Our target was a GIY-YIG nuclease family protein, possibly a single domain of it. The site of interest lay where a helical surface adjoins beta strands, and the binder was a nanobody.

Target sequence: MEFTLYILECADGSFYIGHTDDLDKRMEQHDQGKGCVYTSTRRPLKLIHTQGFETRYEALTMERKLKGWSRAKKLAYMAGNWDALGALAKGKHQHQR

Starting nanobody: QVQLQESGGGLVQAGGSLRLSCTTSGFTSSPYLDSWFRQAPGEEREFVGAILSGGDSGDYADSVKGRFTISRDNAKNTFYLQMNSLKTEDTAVYYCARSSLNGNLRSVTVWGQGTQVTVSS

Folding the sequences together gives this model.
Amino acid sequence: MEFTLYILECADGSFYIGHTDDLDKRMEQHDQGKGCVYTSTRRPLKLIHTQGFETRYEALTMERKLKGWSRAKKLAYMAGNWDALGALAKGKHQHQR
Amino acid sequence: QVQLQESGGGLVQAGGSLRLSCTTSGFTSSPYLDSWFRQAPGEEREFVGAILSGGDSGDYADSVKGRFTISRDNAKNTFYLQMNSLKTEDTAVYYCARSSLNGNLRSVTVWGQGTQVTVSS
Repeated sequence: MEFTLYILECADGSFYIGHTDDLDKRMEQHDQGKGCVYTSTRRPLKLIHTQGFETRYEALTMERKLKGWSRAKKLAYMAGNWDALGALAKGKHQHQR
Repeated sequence: QVQLQESGGGLVQAGGSLRLSCTTSGFTSSPYLDSWFRQAPGEEREFVGAILSGGDSGDYADSVKGRFTISRDNAKNTFYLQMNSLKTEDTAVYYCARSSLNGNLRSVTVWGQGTQVTVSS
């Protein structure tokens, strides 16, 4: 397990999505306000999801997908229901048509 | 291990209201996600809405936003789906679910057995 995708719940209820090769160090950075500008002003933070990947490319690809998803799709993803994720993806595609 | 049981389903006329309950037993450490899904005959299971363990309000699919509300009563170990302004297309088996969000590789989700909601015209 070399790379971790993670989701933080921020104090304002928003989600922050990132990836790292050292989750403990990255969480310490975020908690200290040294992670990024977005999370530094929205503390306290809560780690609500992780997923491990063998490569950085895989972790980054999932990060990019999640960032493009609605909040409903992010919550369905965290629930671990791949059938629901498939339906949401089809619905978005169908909705655009 | 946590167990979930839905109740409150039934037959209701269009325009009406119904409240579903999901009673949980067992312990789930925070953070966790409580959610509702539904499945109509011949269709895939559809996300309805969810509420985080520390959250005060839910998030909803577009098809139900403004009509459905999730709430929780921690003293009764129960969360609810209040359904207002019901339409015939809301007819489905409704499932509650709880997902552990404990920082592991993937959330573990436990499902209830489902409760039928039928909206007649």

Every structure and every effect on binding here came from computation, with nothing measured at the bench. Nanobody residues are numbered sequentially rather than by an antibody scheme, and I will flag target residues as such. Each mutant was built on, and compared with, the best design so far, the incumbent. We began with a nanobody that could not be placed reliably on the target.

## Mutant 1: L101N, N104S

The binder was altered by L101N and N104S, and its predicted grip loosened. Both lay in CDR3, the third binding loop, where a hydrophobic leucine turned polar and an asparagine shrank. Neither design had a dependable pose, so contacts could not explain the loss.

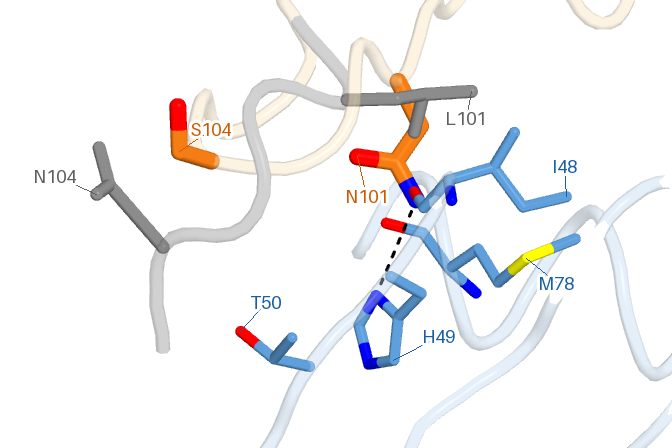
L101N and N104S, with old side chains gray, new ones orange, and target I48, H49, T50 and M78 blue. Dashes in these pictures mark polar contacts in a single prediction; the text counts only contacts that most of the models share.

## Mutant 2: S30D, A50I, G103T

Our model estimated that S30D, A50I and G103T diminished binding. They put a negative charge in CDR1 and branched side chains in CDR2 and CDR3. The placement stayed uncertain, leaving the cause open.

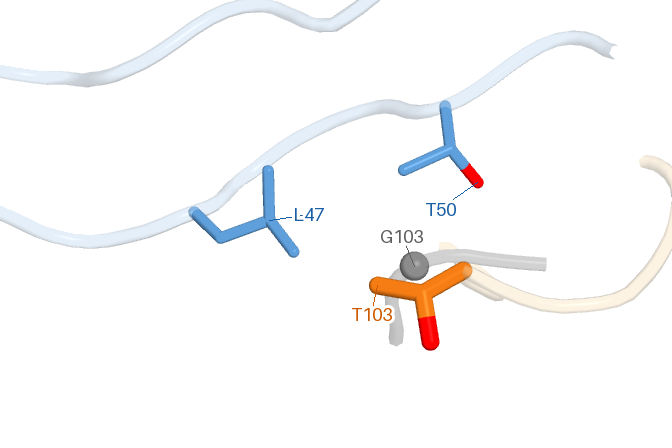
G103T with target L47 and T50.

## Mutant 3: S30Y, G103H, T109W

Here S30Y, G103H and T109W lowered predicted binding. Rings replaced small residues in CDR1 and CDR3. Rings can bury plenty of surface, but these brought no well-defined interface.

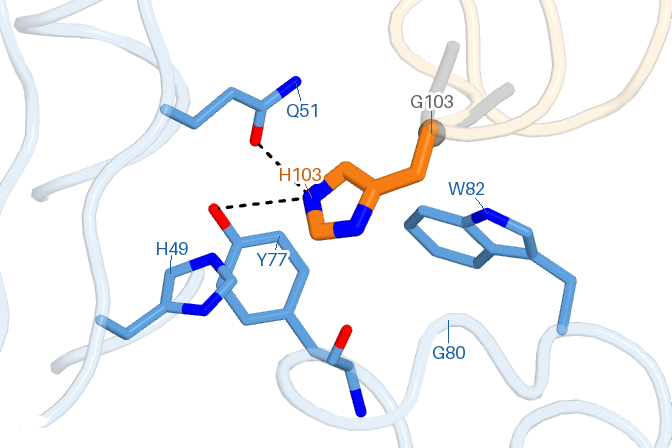
G103H, designs superimposed, with target H49, Y77 and W82.

## Mutant 4: L33G, A50Y

We altered the binder by L33G and A50Y, and its modelled hold slackened. CDR1 lost a hydrophobic side chain while CDR2 gained a bulky one, again without trustworthy contacts to interpret.

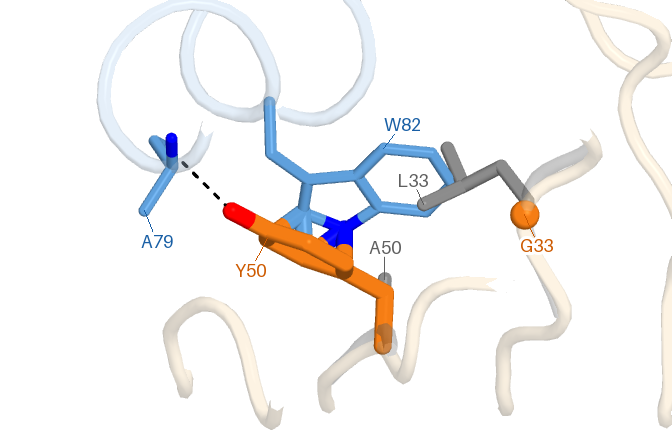
A50Y and L33G, designs superimposed, with target A79 and W82.

## Mutant 5: S107R, T109A

By our model's estimate, S107R and T109A reduced binding. CDR3 traded two hydroxyl-bearing side chains for a long cation and a methyl group. No clear pose emerged to show which mattered.

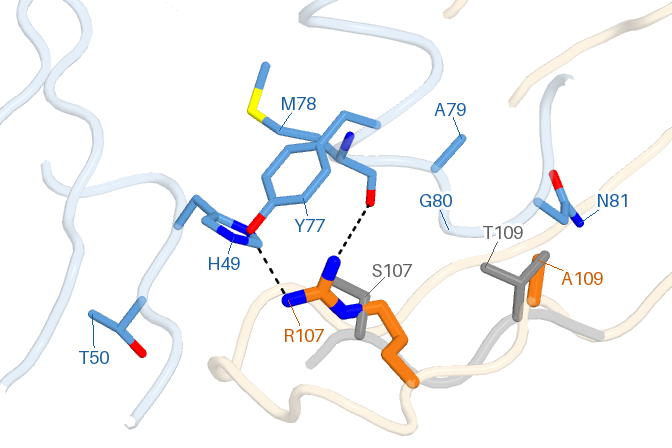
S107R and T109A, designs superimposed, with target H49, T50 and A79.

## Mutant 6: S99D, G103Y

Here S99D and G103Y weakened computed binding. CDR3 gained an acid and exchanged a flexible glycine for a ring. Its position remained unresolved, and the starting design was still the incumbent.

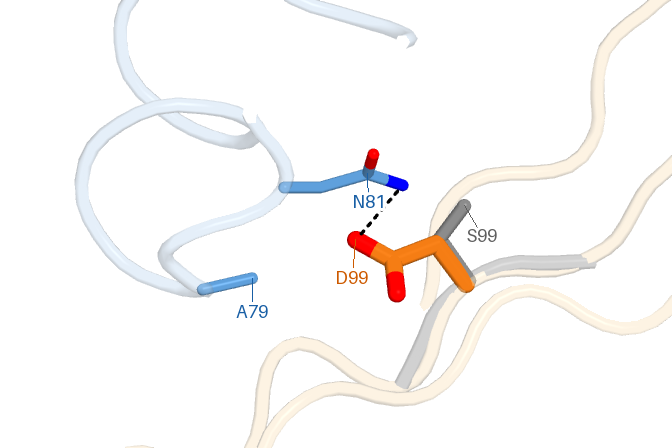
S99D, designs superimposed, with target A79 and N81.

## Mutant 7: S99T, V108E

The binder was altered by S99T and V108E, both in CDR3. Its predicted grip was thereby tightened, and a credible pose appeared. T99 rested against target A79, plausibly helped by threonine's extra methyl group. E108 made no lasting target contact, and glutamate tolerates water better than valine does. Neither mutation could be credited alone, and both entered the new incumbent.

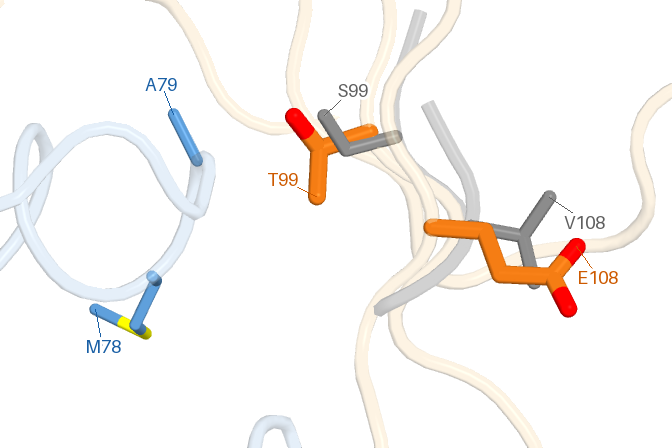
S99T and V108E with target M78 and A79.

## Mutant 8: L33R, L101N

Our model estimated that L33R and L101N greatly diminished binding. In the incumbent, L33 in CDR1 lay against target L75, and L101 in CDR3 against target I48. The mutant had no reliable pose, perhaps because charged and polar groups are costly to bury against such hydrophobic partners.

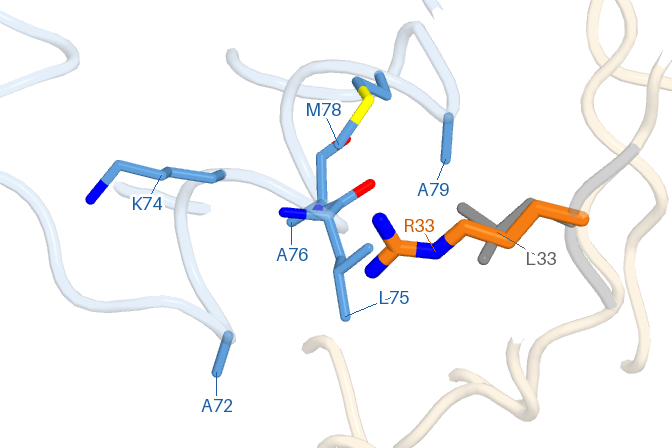
L33R, designs superimposed, with target L75, M78 and A79.

## Mutant 9: L52N, R106T, V110G

Here L52N, R106T and V110G sharply lowered predicted binding, and the pose became uncertain. L52 in CDR2 had leaned on target F15, whereas R106 and V110 in CDR3 had no regular partners. Losing the leucine against that ring was a plausible cause, although the other mutations could have disturbed CDR3's shape.

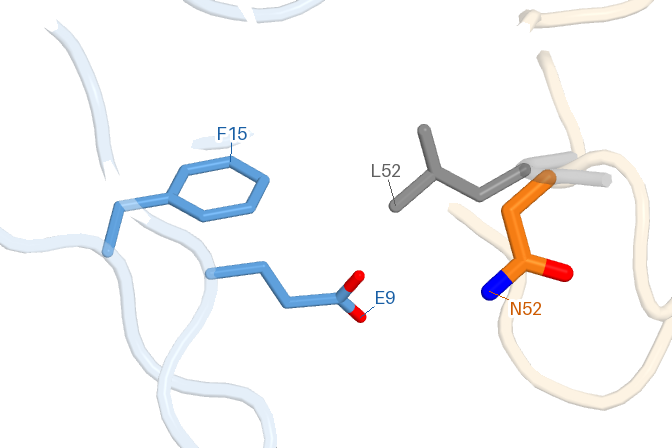
L52N, designs superimposed, with target E9 and F15.

## Mutant 10: A50L, L101V, V110T

The binder received A50L, L101V and V110T, and its modelled grip loosened greatly. A50 in CDR2 had met target L75, L101 had met target I48, and V110 had no consistent contact. The two contacting positions stayed hydrophobic, yet no convincing pose survived. Leucine may have crowded position 50, or valine fallen short at 101.

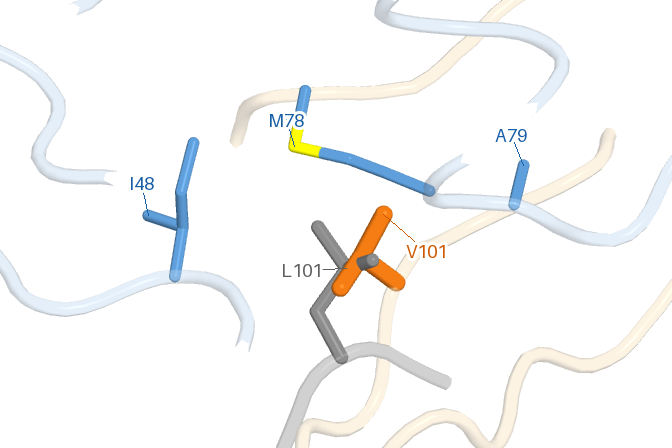
L101V with target I48, M78 and A79.

## Mutant 11: G55D, T99S, L101P

Our model estimated that G55D, T99S and L101P cut binding severely, leaving the placement unclear. G55 in CDR2 had no stable partner, while T99 and L101 had sat against target A79 and I48, respectively. Proline removes leucine's reach and constrains the backbone, making it a suspect, though it was not tested alone.

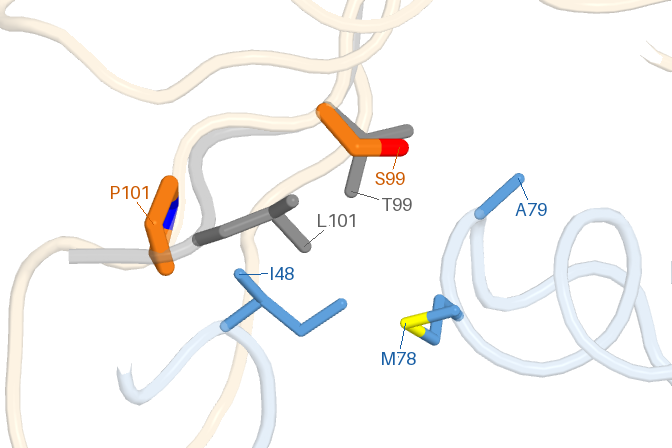
T99S and L101P, designs superimposed, with target I48, M78 and A79.

## Mutant 12: T99W, R106Y, T109I

Here T99W, R106Y and T109I, all in CDR3, lowered computed binding steeply and left no dependable pose. T99 had nestled against target A79, T109 had hydrogen-bonded to that alanine's backbone, and R106 had no persistent contact. Isoleucine's side chain cannot make that bond, and tryptophan may have been too large.

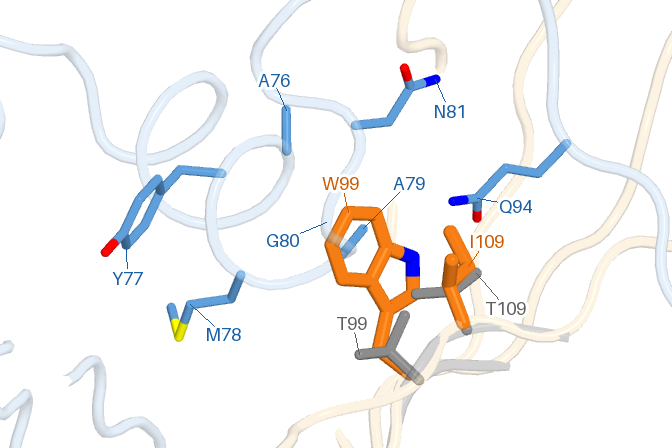
T99W and T109I, designs superimposed, with target M78, A79 and G80.

## Mutant 13: D59T, T99S, L105G

The binder was altered by D59T, T99S and L105G. Its predicted grip tightened greatly, and the pose shifted.

In CDR2, D59 had lain against target R71 and L75, forming a salt bridge with the arginine. T59 gave up that bridge but kept both neighbours and added target A72, suggesting that threonine suited this partly hydrophobic patch. In CDR3, the restored S99 only grazed target M78 and A79. L105 had merely brushed target T50, whereas G105 hydrogen-bonded to it through the binder's backbone. Removing the side chain may have let the loop approach the strand.

Elsewhere, P31 gained contact with target K46, and L101 with target L47 and H49. The three mutations could not be separated, and all passed into the new incumbent.

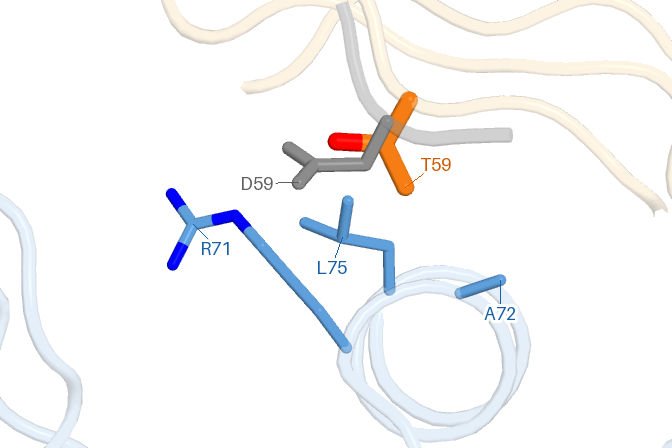
D59T with target R71, A72 and L75.

## Mutant 14: L101S, R106H

Our model estimated that L101S and R106H greatly diminished binding. L101 had covered target L47, H49 and T50, but serine only skimmed target I48 and T50. R106 had by now formed a salt bridge with target E2, while the shorter, mostly neutral histidine just reached target T50. The pose moved, separating the binder's E44 from the like-charged target D83, but any relief was apparently outweighed.

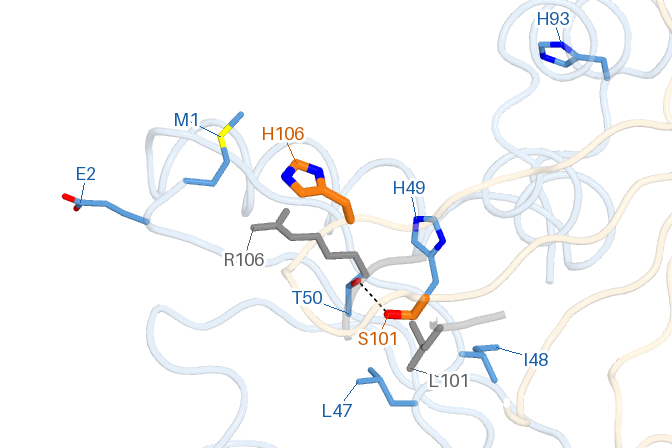
L101S and R106H with target E2, L47, I48, H49 and T50.

## Mutant 15: G105N, R106L

Here G105N and R106L sharply lowered expected binding, and the placement became doubtful. Leucine could not replace arginine's salt bridge to target E2, and asparagine may have hindered the backbone hydrogen bond from position 105 to target T50. Either could have unsettled CDR3.

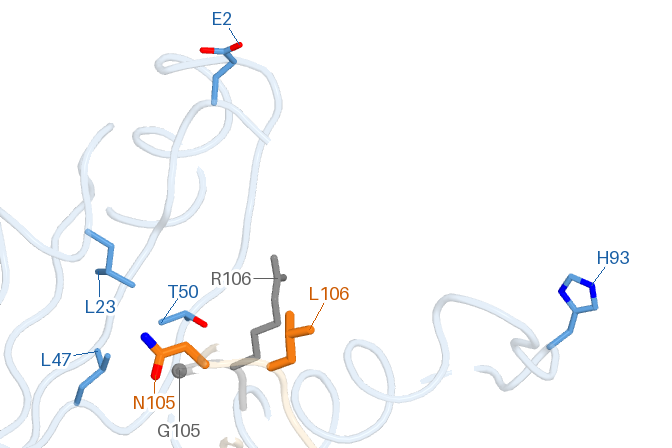
R106L and G105N with target E2, L47 and T50.

## Mutant 16: G55D, T59D, L101P

We altered the binder by G55D, T59D and L101P, and its computed hold became much weaker, with no secure pose. G55 had lacked a regular partner, but T59 had engaged target R71, A72 and L75, and L101 target L47, H49 and T50. An earlier incumbent had accommodated D59, so suspicion fell more on the pair shared with mutant 11, G55D and L101P.

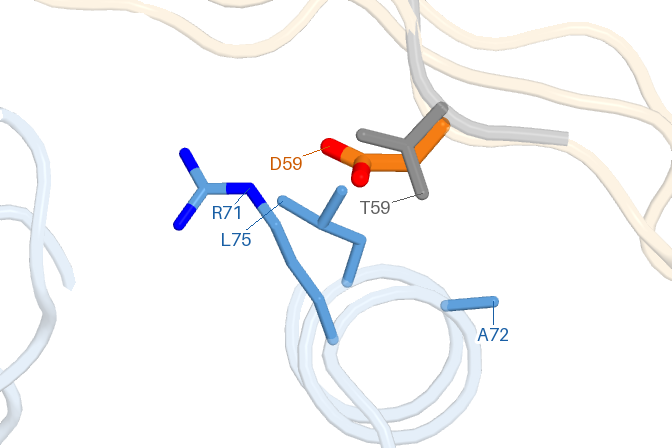
T59D, designs superimposed, with target R71, A72 and L75.

## Mutant 17: L33G, A50G, S99N

By our model's estimate, L33G, A50G and S99N reduced binding severely, leaving the pose unresolved. L33 had pressed against target L75, with A50 just touching it, while S99 had grazed target M78 and A79. The glycines probably stripped hydrophobic cover from that target leucine, though the larger asparagine could also have contributed.

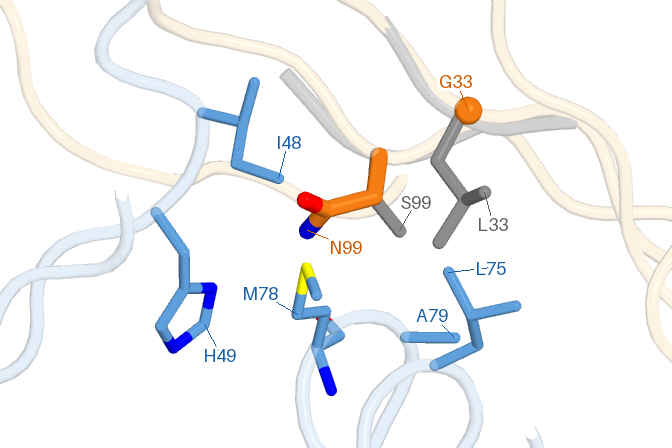
S99N and L33G, designs superimposed, with target L75, M78 and A79.

## Mutant 18: G103Y, N104D

Here G103Y and N104D greatly lowered predicted binding. Neither CDR3 position held a steady target contact before or after. Elsewhere, L33 gained contact with target A79, S99 hydrogen-bonded to the backbone of target M78, and E44 left the vicinity of target D83. However, R106 lost its salt bridge to target E2. The mutations may have reshaped the loop, though the contacts did not settle the cause.

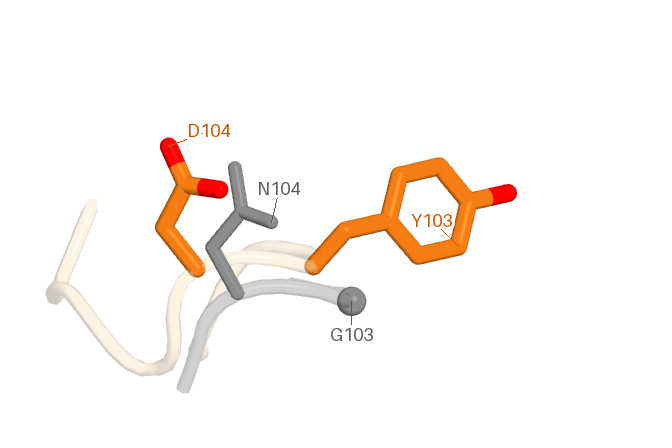
G103Y and N104D, with no target residue near enough to draw.

## What this target asked of a binder

The best design overall was mutant 13, predicted to bind far better than the start. It carried D59T, L105G and V108E, with position 99 back at serine, and its modelled interface was moderately confident.

Final nanobody: QVQLQESGGGLVQAGGSLRLSCTTSGFTSSPYLDSWFRQAPGEEREFVGAILSGGDSGTYADSVKGRFTISRDNAKNTFYLQMNSLKTEDTAVYYCARSSLNGNGRSETVWGQGTQVTVSS

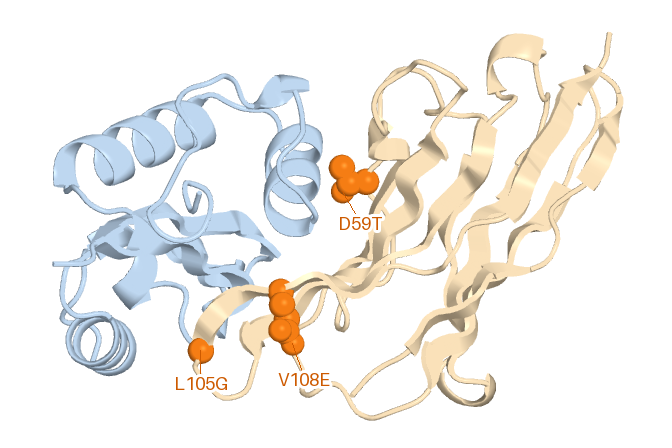
The whole final complex, with the target pale blue, the binder pale orange, and side chains that differ from the start as orange spheres.

The predictions favored hydrophobic cover for the target's helical surface: L33 on target L75, framework F37 on target A79, and framework F47 on target A72, L75 and A76, alongside a compact threonine at 59. On the strands, they favored leucines at 52, against target F15, and at 101, against target L47, H49 and T50, with P31 meeting target K46 and I48. Positions 31, 37 and 47 were never varied, so their case rested on structure alone.

For the polar contacts, the predictions favored glycine at 105 for a backbone bond to target T50, and arginine at 106 to reach target E2. Small hydroxyl-bearing residues completed the set, with S107 hydrogen-bonding to target H49 and T50, and T109 to the backbone of target A79. Framework E44 remained close to target D83, a possible repulsion never tested directly.

Because every mutant combined mutations, the warnings are inferences. The predictions disfavored shorter, polar or proline replacements for the contacting leucines, added bulk at 50 and 99, and CDR3 changes that cost R106 its salt bridge, even at positions with no steady target contact of their own.